The target is single-stranded DNA-binding protein from Enterococcus cecorum.

Target sequence: MISVHAVGRLTKNVELRYGGEQNRAVAVFYLACKRRAKEDKATFIRCVAFDKAAEILSQYTCKGAMLEVTGELIEESYLDQSNISRKYMQVIVDKFEMLESKETMEKRKQANNSKNYDYREVNTYEQPPLDGMSEFGYLENR

Starting binder: GPLEEAKEELKRLIRNEEGIDDAYYQFLAGKIDDARDEGDFEFIVREVSFLFSAEVARAAARIFRRLRRALQ

The two are predicted to dock like this:
Amino acid sequence: MISVHAVGRLTKNVELRYGGEQNRAVAVFYLACKRRAKEDKATFIRCVAFDKAAEILSQYTCKGAMLEVTGELIEESYLDQSNISRKYMQVIVDKFEMLESKETMEKRKQANNSKNYDYREVNTYEQPPLDGMSEFGYLENR
Amino acid sequence: GPLEEAKEELKRLIRNEEGIDDAYYQFLAGKIDDARDEGDFEFIVREVSFLFSAEVARAAARIFRRLRRALQ
């Protein structure tokens, strides 16, 4: 088991998805974690959260939010359209904590929104292909 | 070729996402540039599908479908 403890900032608002046979909530996100030796450089850590954790992240955090994440680093694989195995690393989230106050988070959300959200009437959205997402392992191996 | 054209199109798509942080964009663009073949590119398109809005995910999927047709 490889245990991870990471502190970093969300690179984007967390998108909530549903997938797998049980239609579980899932969120895939990156944390930008600063390196001790190079303060102006970030390491981007791919994280996956399921169920209640995914729902909370999508609802109560935003781009730039500082999180503390604890989880297990795993290697996952999937088969591409040509049946070639592709491998990647990700952190399966066991626990997370929002490190900023509710007031700070609200201010951050306002600043993000004032940065050019266009309100548009949504007629139709096409869901991303869920079969490809189930191949990333977080829906099948969680 | 078709793969390089798809890479540039995908980079423009995510660059045009409002408010994307430059360091994060460079990280993603690097992964796109490093894609060696259609399979690597497919993985990145699937990543975009999780990381971005449904509208962006759909546009990325269209780029991938066009690439597949060009490579047949």

Every structure and binding outcome here is a computed prediction, with no laboratory measurement behind it.

## Mutant 1: position 51

Under L51F, predicted binding to the target is far worse. Binder L51, on helix 3, lies against the target's strand residues V28, F29 and Y30, and the mutant cannot be placed reliably. Phenylalanine is just as hydrophobic, so the likely problem is fitting a larger, rigid ring. The starting design remains the current lead.

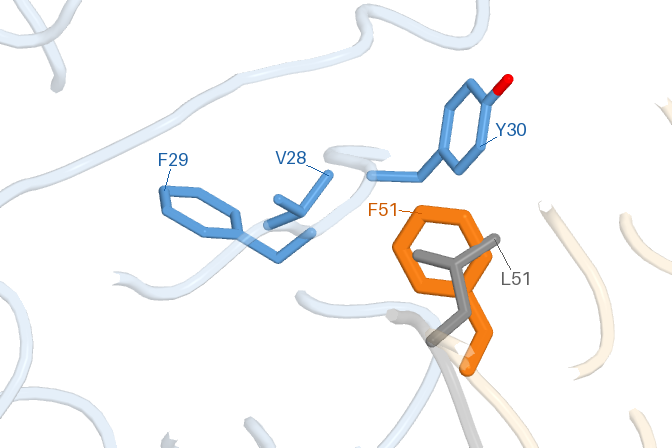
L51F beside target V28, F29 and Y30, with the old side chain gray, the new one orange and target residues blue. Here and below, any dashes link polar atoms that lie close in one sampled model; only those that persist from model to model count as bonds in the text.

## Mutant 2: positions 43 and 52

In terms of predicted binding, F43Y with F52Y is a step backward from the current lead. On helix 3, residue 43 still meets target Y78 and Y88 but loses its backbone hydrogen bond to Y78. Loop residue 52 keeps its contacts with target K12 and R17. The added hydroxyls find no hydrogen-bond partner on the target and may be costly to bury, though neither mutation can be singled out.

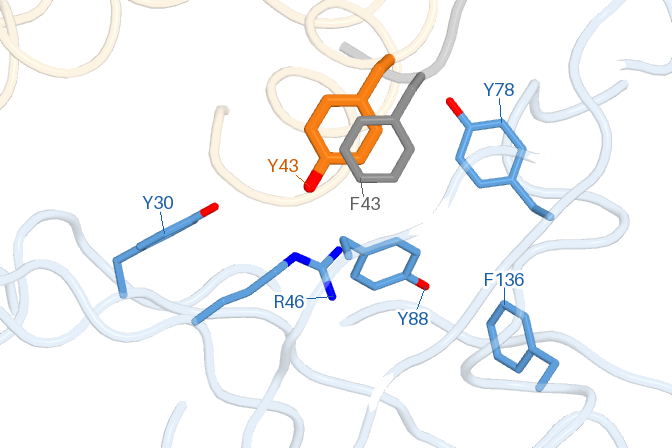
F43Y with target Y30, R46, Y78, Y88 and F136.

## Mutant 3: position 24

As a result of Y24E, much of the predicted affinity is lost. Binder Y24, on helix 2, covers target T11, K12, Y30 and F44, whereas the mutant has no dependable pose. Despite the nearby lysine, a carboxylate is probably a poor substitute for a ring on this partly aromatic surface.

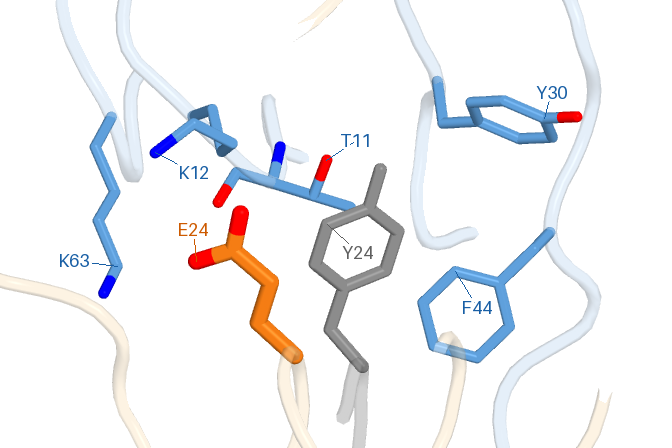
Y24E with target T11, K12, Y30, F44 and K63.

## Mutant 4: position 24

Under Y24F, modelled binding is better, and this becomes the current lead. The ring keeps the same target neighbors, suggesting that the hydroxyl is dispensable and a less polar side chain suits the patch. Elsewhere, target K12 gains a hydrogen bond with the backbone of binder L51 and loses its salt bridge to binder E17.

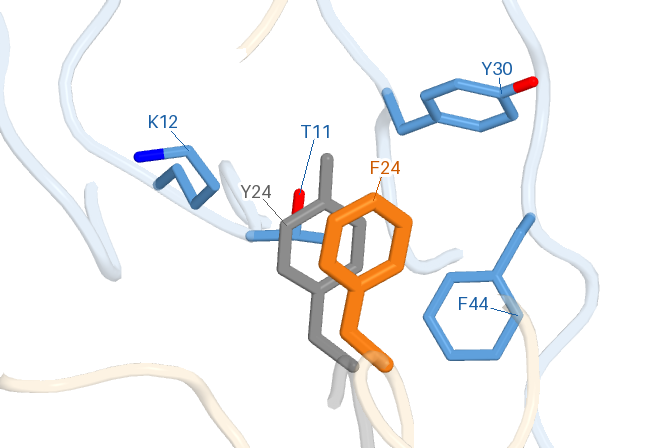
Y24F with target T11, K12, Y30 and F44.

## Mutant 5: positions 50 and 54

For predicted binding, F50V with A54R is an improvement over the current lead, and both mutations carry forward. On helix 3, valine keeps the contact with target V28 and exchanges M133 for Y138. On helix 4, where alanine only grazes target R17, arginine lies against it and forms a salt bridge with target E135. That bridge may offset the repulsion between the arginines, but the binder also shifts and its D37 parts from target R86, so the source of the gain is uncertain.

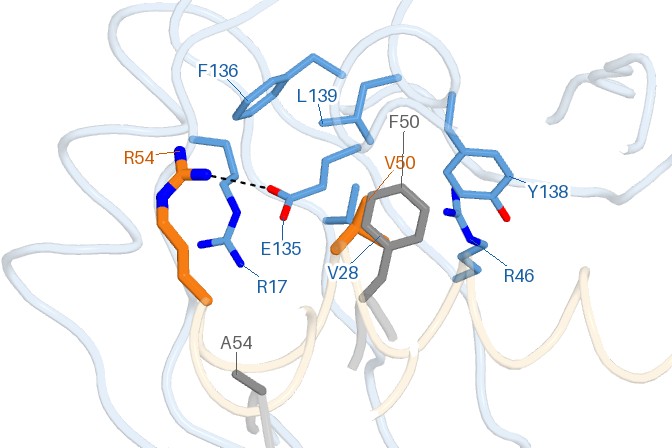
F50V and A54R with target R17, V28, E135, F136 and Y138.

## Mutant 6: position 43

With F43E, predicted affinity falls sharply. Binder F43 rests against target Y78 and Y88, and with glutamate no credible complex emerges. These tyrosines appear to need a hydrophobic partner, which a charged side chain cannot supply.

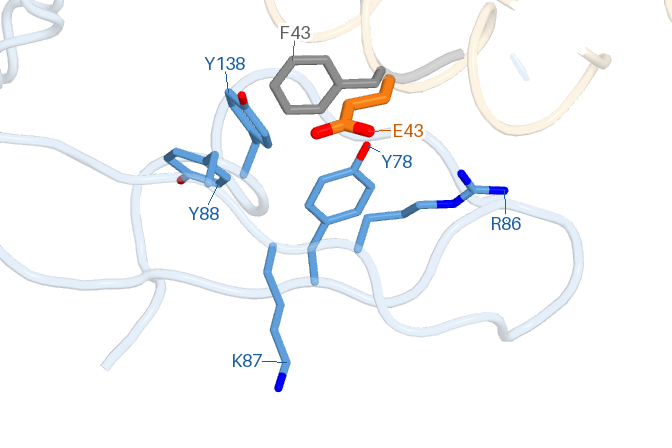
F43E laid onto the earlier design's pose, with target Y78, R86 and Y88.

## Mutant 7: position 52

Under F52Q, computed binding is far worse. Glutamine still touches target K12, but the backbone hydrogen bond to target R17 disappears, the binder shifts, and its R54 also leaves R17. Phenylalanine and tyrosine both keep that bond, so a ring may help hold this loop in position.

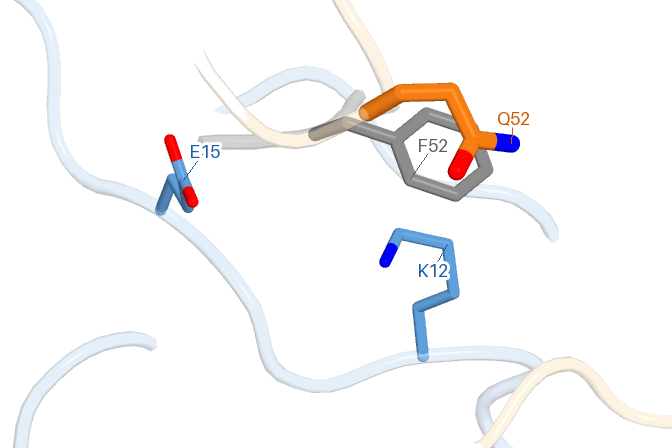
F52Q with target K12 and E15.

## Mutant 8: positions 24, 49 and 50

In predicted binding, the combination of F24M, S49I and V50L is a long step back from the current lead. M24 retains target T11, Y30 and F44, while I49 keeps the backbone hydrogen bond to target R17 and adds contact with E135. L50 holds target V28 but loses Y138, and the pose moves. Flexible methionine may fit less well than a ring, but the largely preserved contacts do not explain so large a drop.

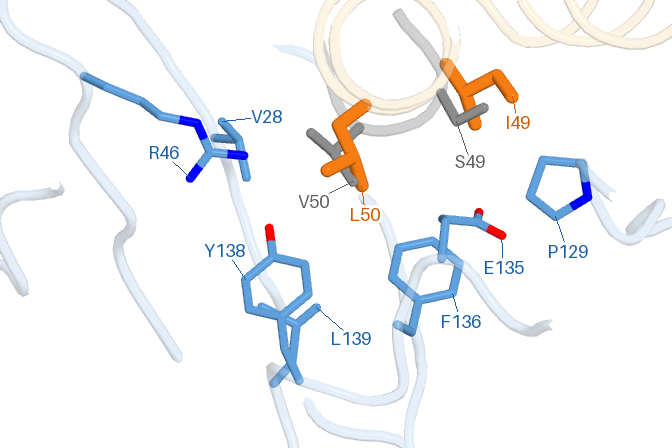
V50L and S49I with target V28, E135, F136 and Y138.

## Mutant 9: positions 37 and 64

As a result of D37S and F64W, predicted affinity is neither gained nor lost, and the current lead stands. Loop residue 37 only brushes target R86 before and after, so there is no salt bridge to lose. On helix 4, W64 keeps target Q81 but drops L130, and binder R68 loses its hydrogen bond to Q81 as the pose shifts. These contacts seem peripheral.

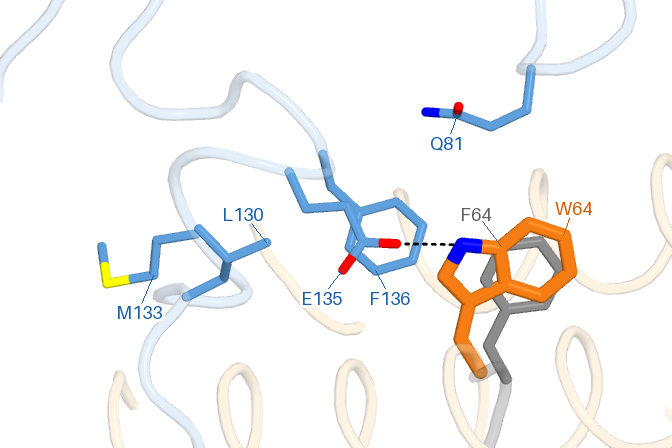
F64W with target Q81, L130, M133, E135 and F136.

## Mutant 10: position 17

Under E17F, predicted binding is essentially unaffected, and the mutation is not kept. Neither side chain at this binder loop position makes lasting contact with the target, although the pose shifts. A hydrophobic ring presumably adds little without a surface to cover.

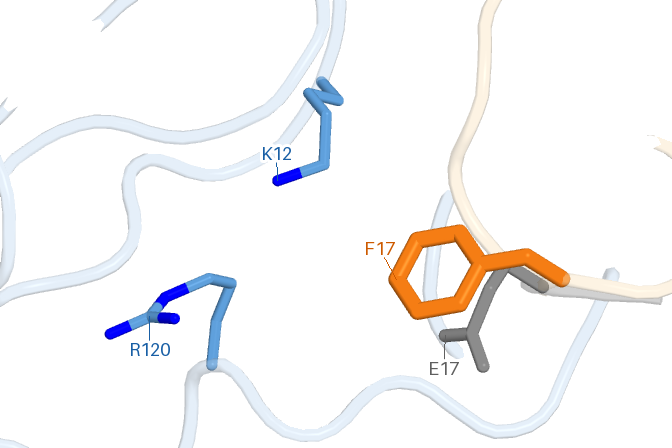
E17F with target K12 and R120.

## Mutant 11: positions 46 and 47

In modelled binding, R46W with E47R falls far behind the current lead. On helix 3, binder R46 lies along target Y78 and Y138, while binder E47 hydrogen-bonds to target Y30 and forms a salt bridge with the target's own R46. The mutant has no reliable placement. Turning that salt bridge into a pair of positive charges is a plausible cause, though the bulky tryptophan may contribute.

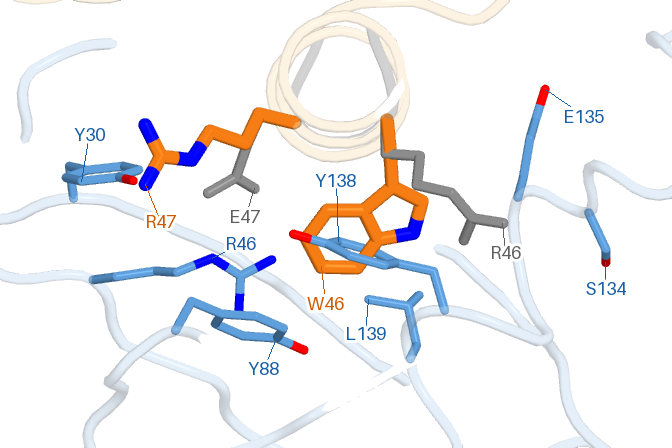
R46W and E47R laid onto the earlier design's pose, with target Y30, R46, Y88 and Y138.

## Mutant 12: positions 16, 20 and 25

As a result of N16E, I20V and Y25K, predicted affinity is gained, and all three pass into the current lead. Residues 16 on helix 1 and 25 on helix 2 have no persistent target contact in either form. In the loop between them, I20 only skims target T11 and K63, whereas V20 settles against K12. The pose shifts and binder D37 regains its salt bridge with target R86. Better seating may explain the gain, but no single mutation can take the credit.

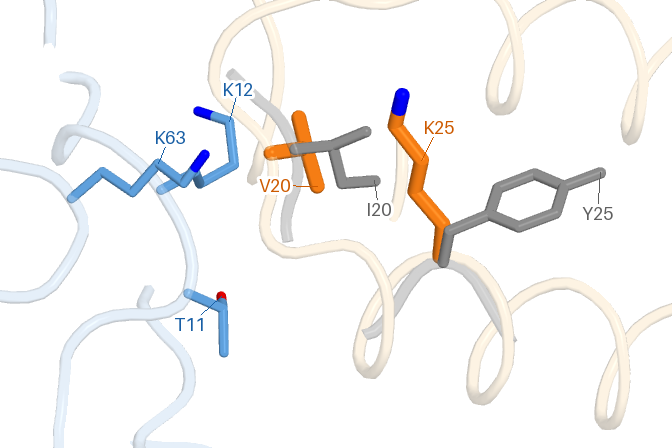
I20V and Y25K with target T11, K12 and K63.

## Mutant 13: positions 50 and 68

Under V50F and R68W, computed binding is about the same, so neither is adopted. F50 keeps target V28 and F136 and spreads onto V26, E135, Y138 and L139. On helix 4, W68 touches target Q81 and S82 but gives up arginine's hydrogen bond to Q81. The effects may cancel, or the extra contact with the target's C-terminal stretch may be worth little.

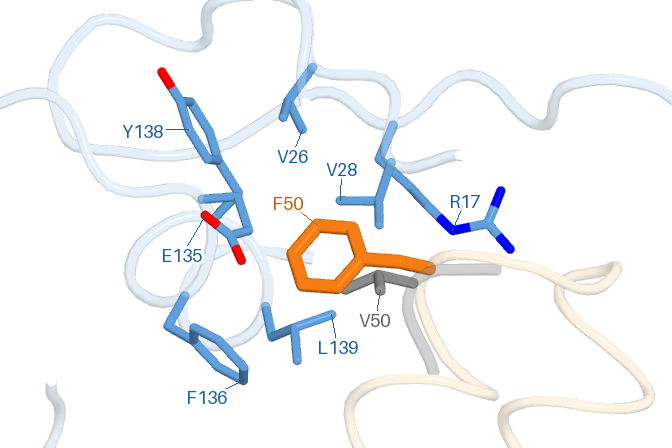
V50F with target V26, V28, E135, F136, Y138 and L139.

## Mutant 14: positions 27 and 46

In terms of predicted binding, F27I with R46K is a major step backward. Binder F27, on helix 2, shares target Y30 and F44 with binder F24, and binder R46 rests on target Y78. The mutant finds no trustworthy pose. Hydrophobicity and charge are preserved, which suggests that the flat shape of the ring, the guanidinium group or both matters.

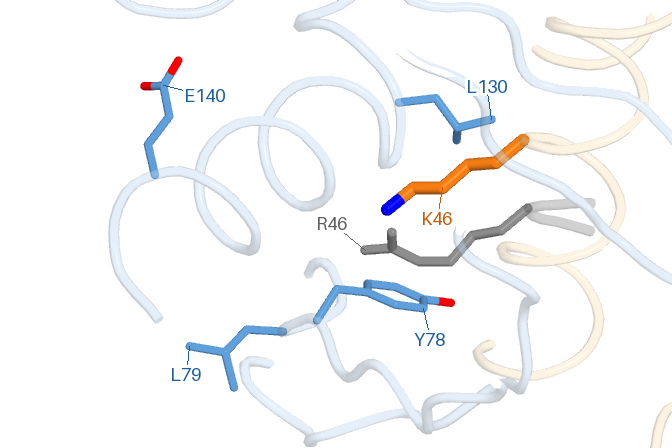
R46K with target Y78, L79, L130 and E140.

## Mutant 15: positions 38 and 47

With E38A and E47Q, a large share of the predicted affinity is lost, and the binder's placement becomes uncertain. Binder E38, on helix 3, has no regular target partner, making E47Q the likelier cause. Glutamine could still hydrogen-bond to target Y30, but lacks the charge for a salt bridge with target R46.

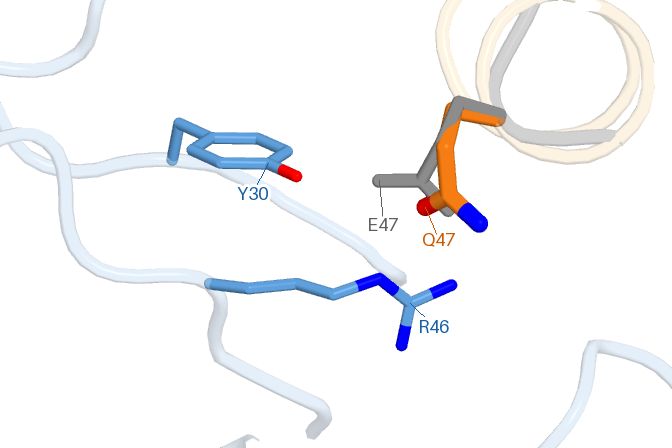
E47Q laid onto the earlier design's pose, with target Y30 and R46.

## Mutant 16: positions 24, 40 and 47

Under F24Y, D40F and E47N, predicted binding is far worse, with no well-defined complex. Tyrosine at 24 is compatible with the interface in the starting design, so suspicion falls mainly on helix 3. There, D40F removes the acid paired with target R86, and E47N removes the one paired with target R46.

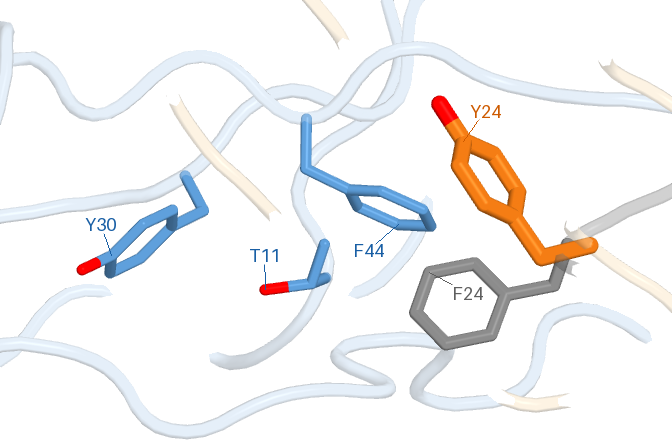
F24Y with target T11, Y30 and F44.

## Mutant 17: positions 24, 27 and 39

For computed binding, the set F24T, F27Y and G39N is a severe setback from the current lead, and no pose is reliable. Threonine shrinks and tyrosine adds polarity to the binder's pair of rings over target Y30 and F44. Asparagine adds bulk on helix 3, where glycine passes near target D80 and R86. Any of these could disturb the fit.

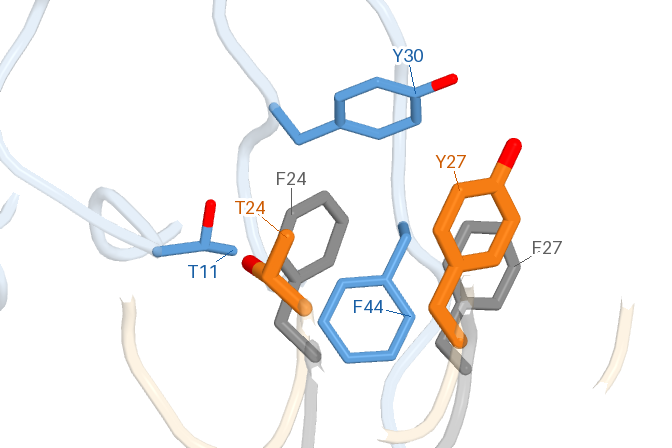
F24T and F27Y laid onto the earlier design's pose, with target T11, Y30 and F44.

## Mutant 18: positions 21, 37 and 47

As a result of D21F, D37N and E47P, predicted affinity drops steeply. Loop residue F21 keeps the backbone pairing with target T11 and reaches R9, L10, A32, K63 and G64. However, N37 loses the salt bridge to target R86, and P47 has only a backbone hydrogen bond to target R46 in place of glutamate's side-chain interactions. The binder shifts, and its F52 leaves target K12 and R17. The new packing apparently cannot offset these losses, and proline may also distort helix 3.

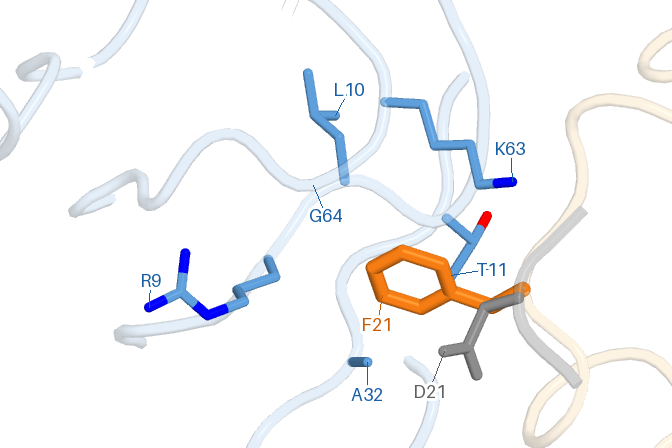
D21F with the old binder laid onto the new pose, showing target R9, L10, T11, A32, K63 and G64.

## Mutant 19: positions 42, 46 and 64

Under E42L, R46F and F64M, modelled binding is far worse. On helix 3, L42 removes a like-charge encounter with target D80, but also loses the packing there and the hydrogen bond to the backbone of target Q81. F46 leaves target Y78 for E135, L139 and E140, and M64 loses hold of Q81. Together, these changes probably weaken the grip on the target's Y78 to Q81 segment.

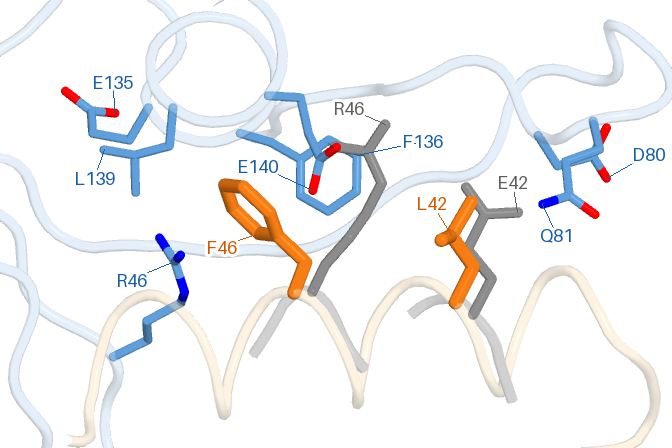
E42L and R46F with target D80, Q81, E135, L139 and E140.

## What the predictions favor

The best design overall is mutant 12, which carries N16E, I20V, Y24F, Y25K, F50V and A54R. Its predicted binding is far better than that of the start, and its interface is modelled with confidence.

Final binder: GPLEEAKEELKRLIREEEGVDDAFKQFLAGKIDDARDEGDFEFIVREVSVLFSREVARAAARIFRRLRRALQ

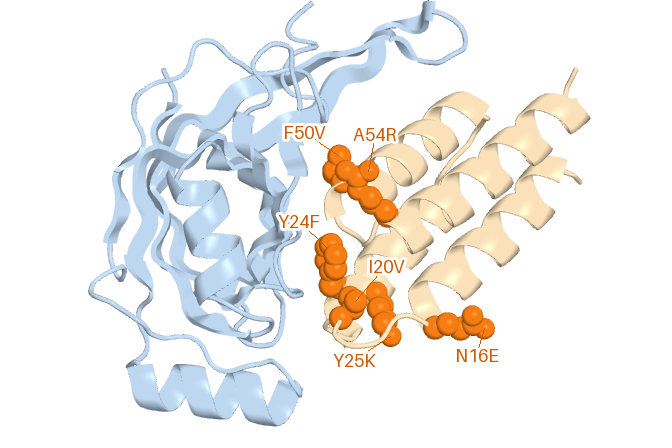
The final complex, with the target pale blue, the binder pale orange and side chains that differ from the start as orange spheres.

The predictions favor hydrophobic side chains of the right shape on the target's exposed strands. Binder F24 and F27 cover target Y30 and F44, F43 meets Y78 and Y88, L51 fits against V28 through Y30, and F52 lies on K12. Single mutations support phenylalanine over tyrosine at 24, and argue against glutamate at 24 or 43, phenylalanine at 51 and glutamine at 52. The case for F27 rests on combined mutations.

Around this core, the models favor binder E47 paired with target R46 and Y30. Every mutant replacing it fares far worse, although each carries other mutations. With the same caveat, keep binder D40 facing target R86, R46 on target Y78 and E42 by target Q81.

Binder positions 17, 37, 50, 64 and 68 look more tolerant, with either valine or phenylalanine workable at 50. Avoid trading the core rings or the E47 salt bridge for extra hydrophobic contact at the margins, since broader contact alone brings no predicted gain in these mutants.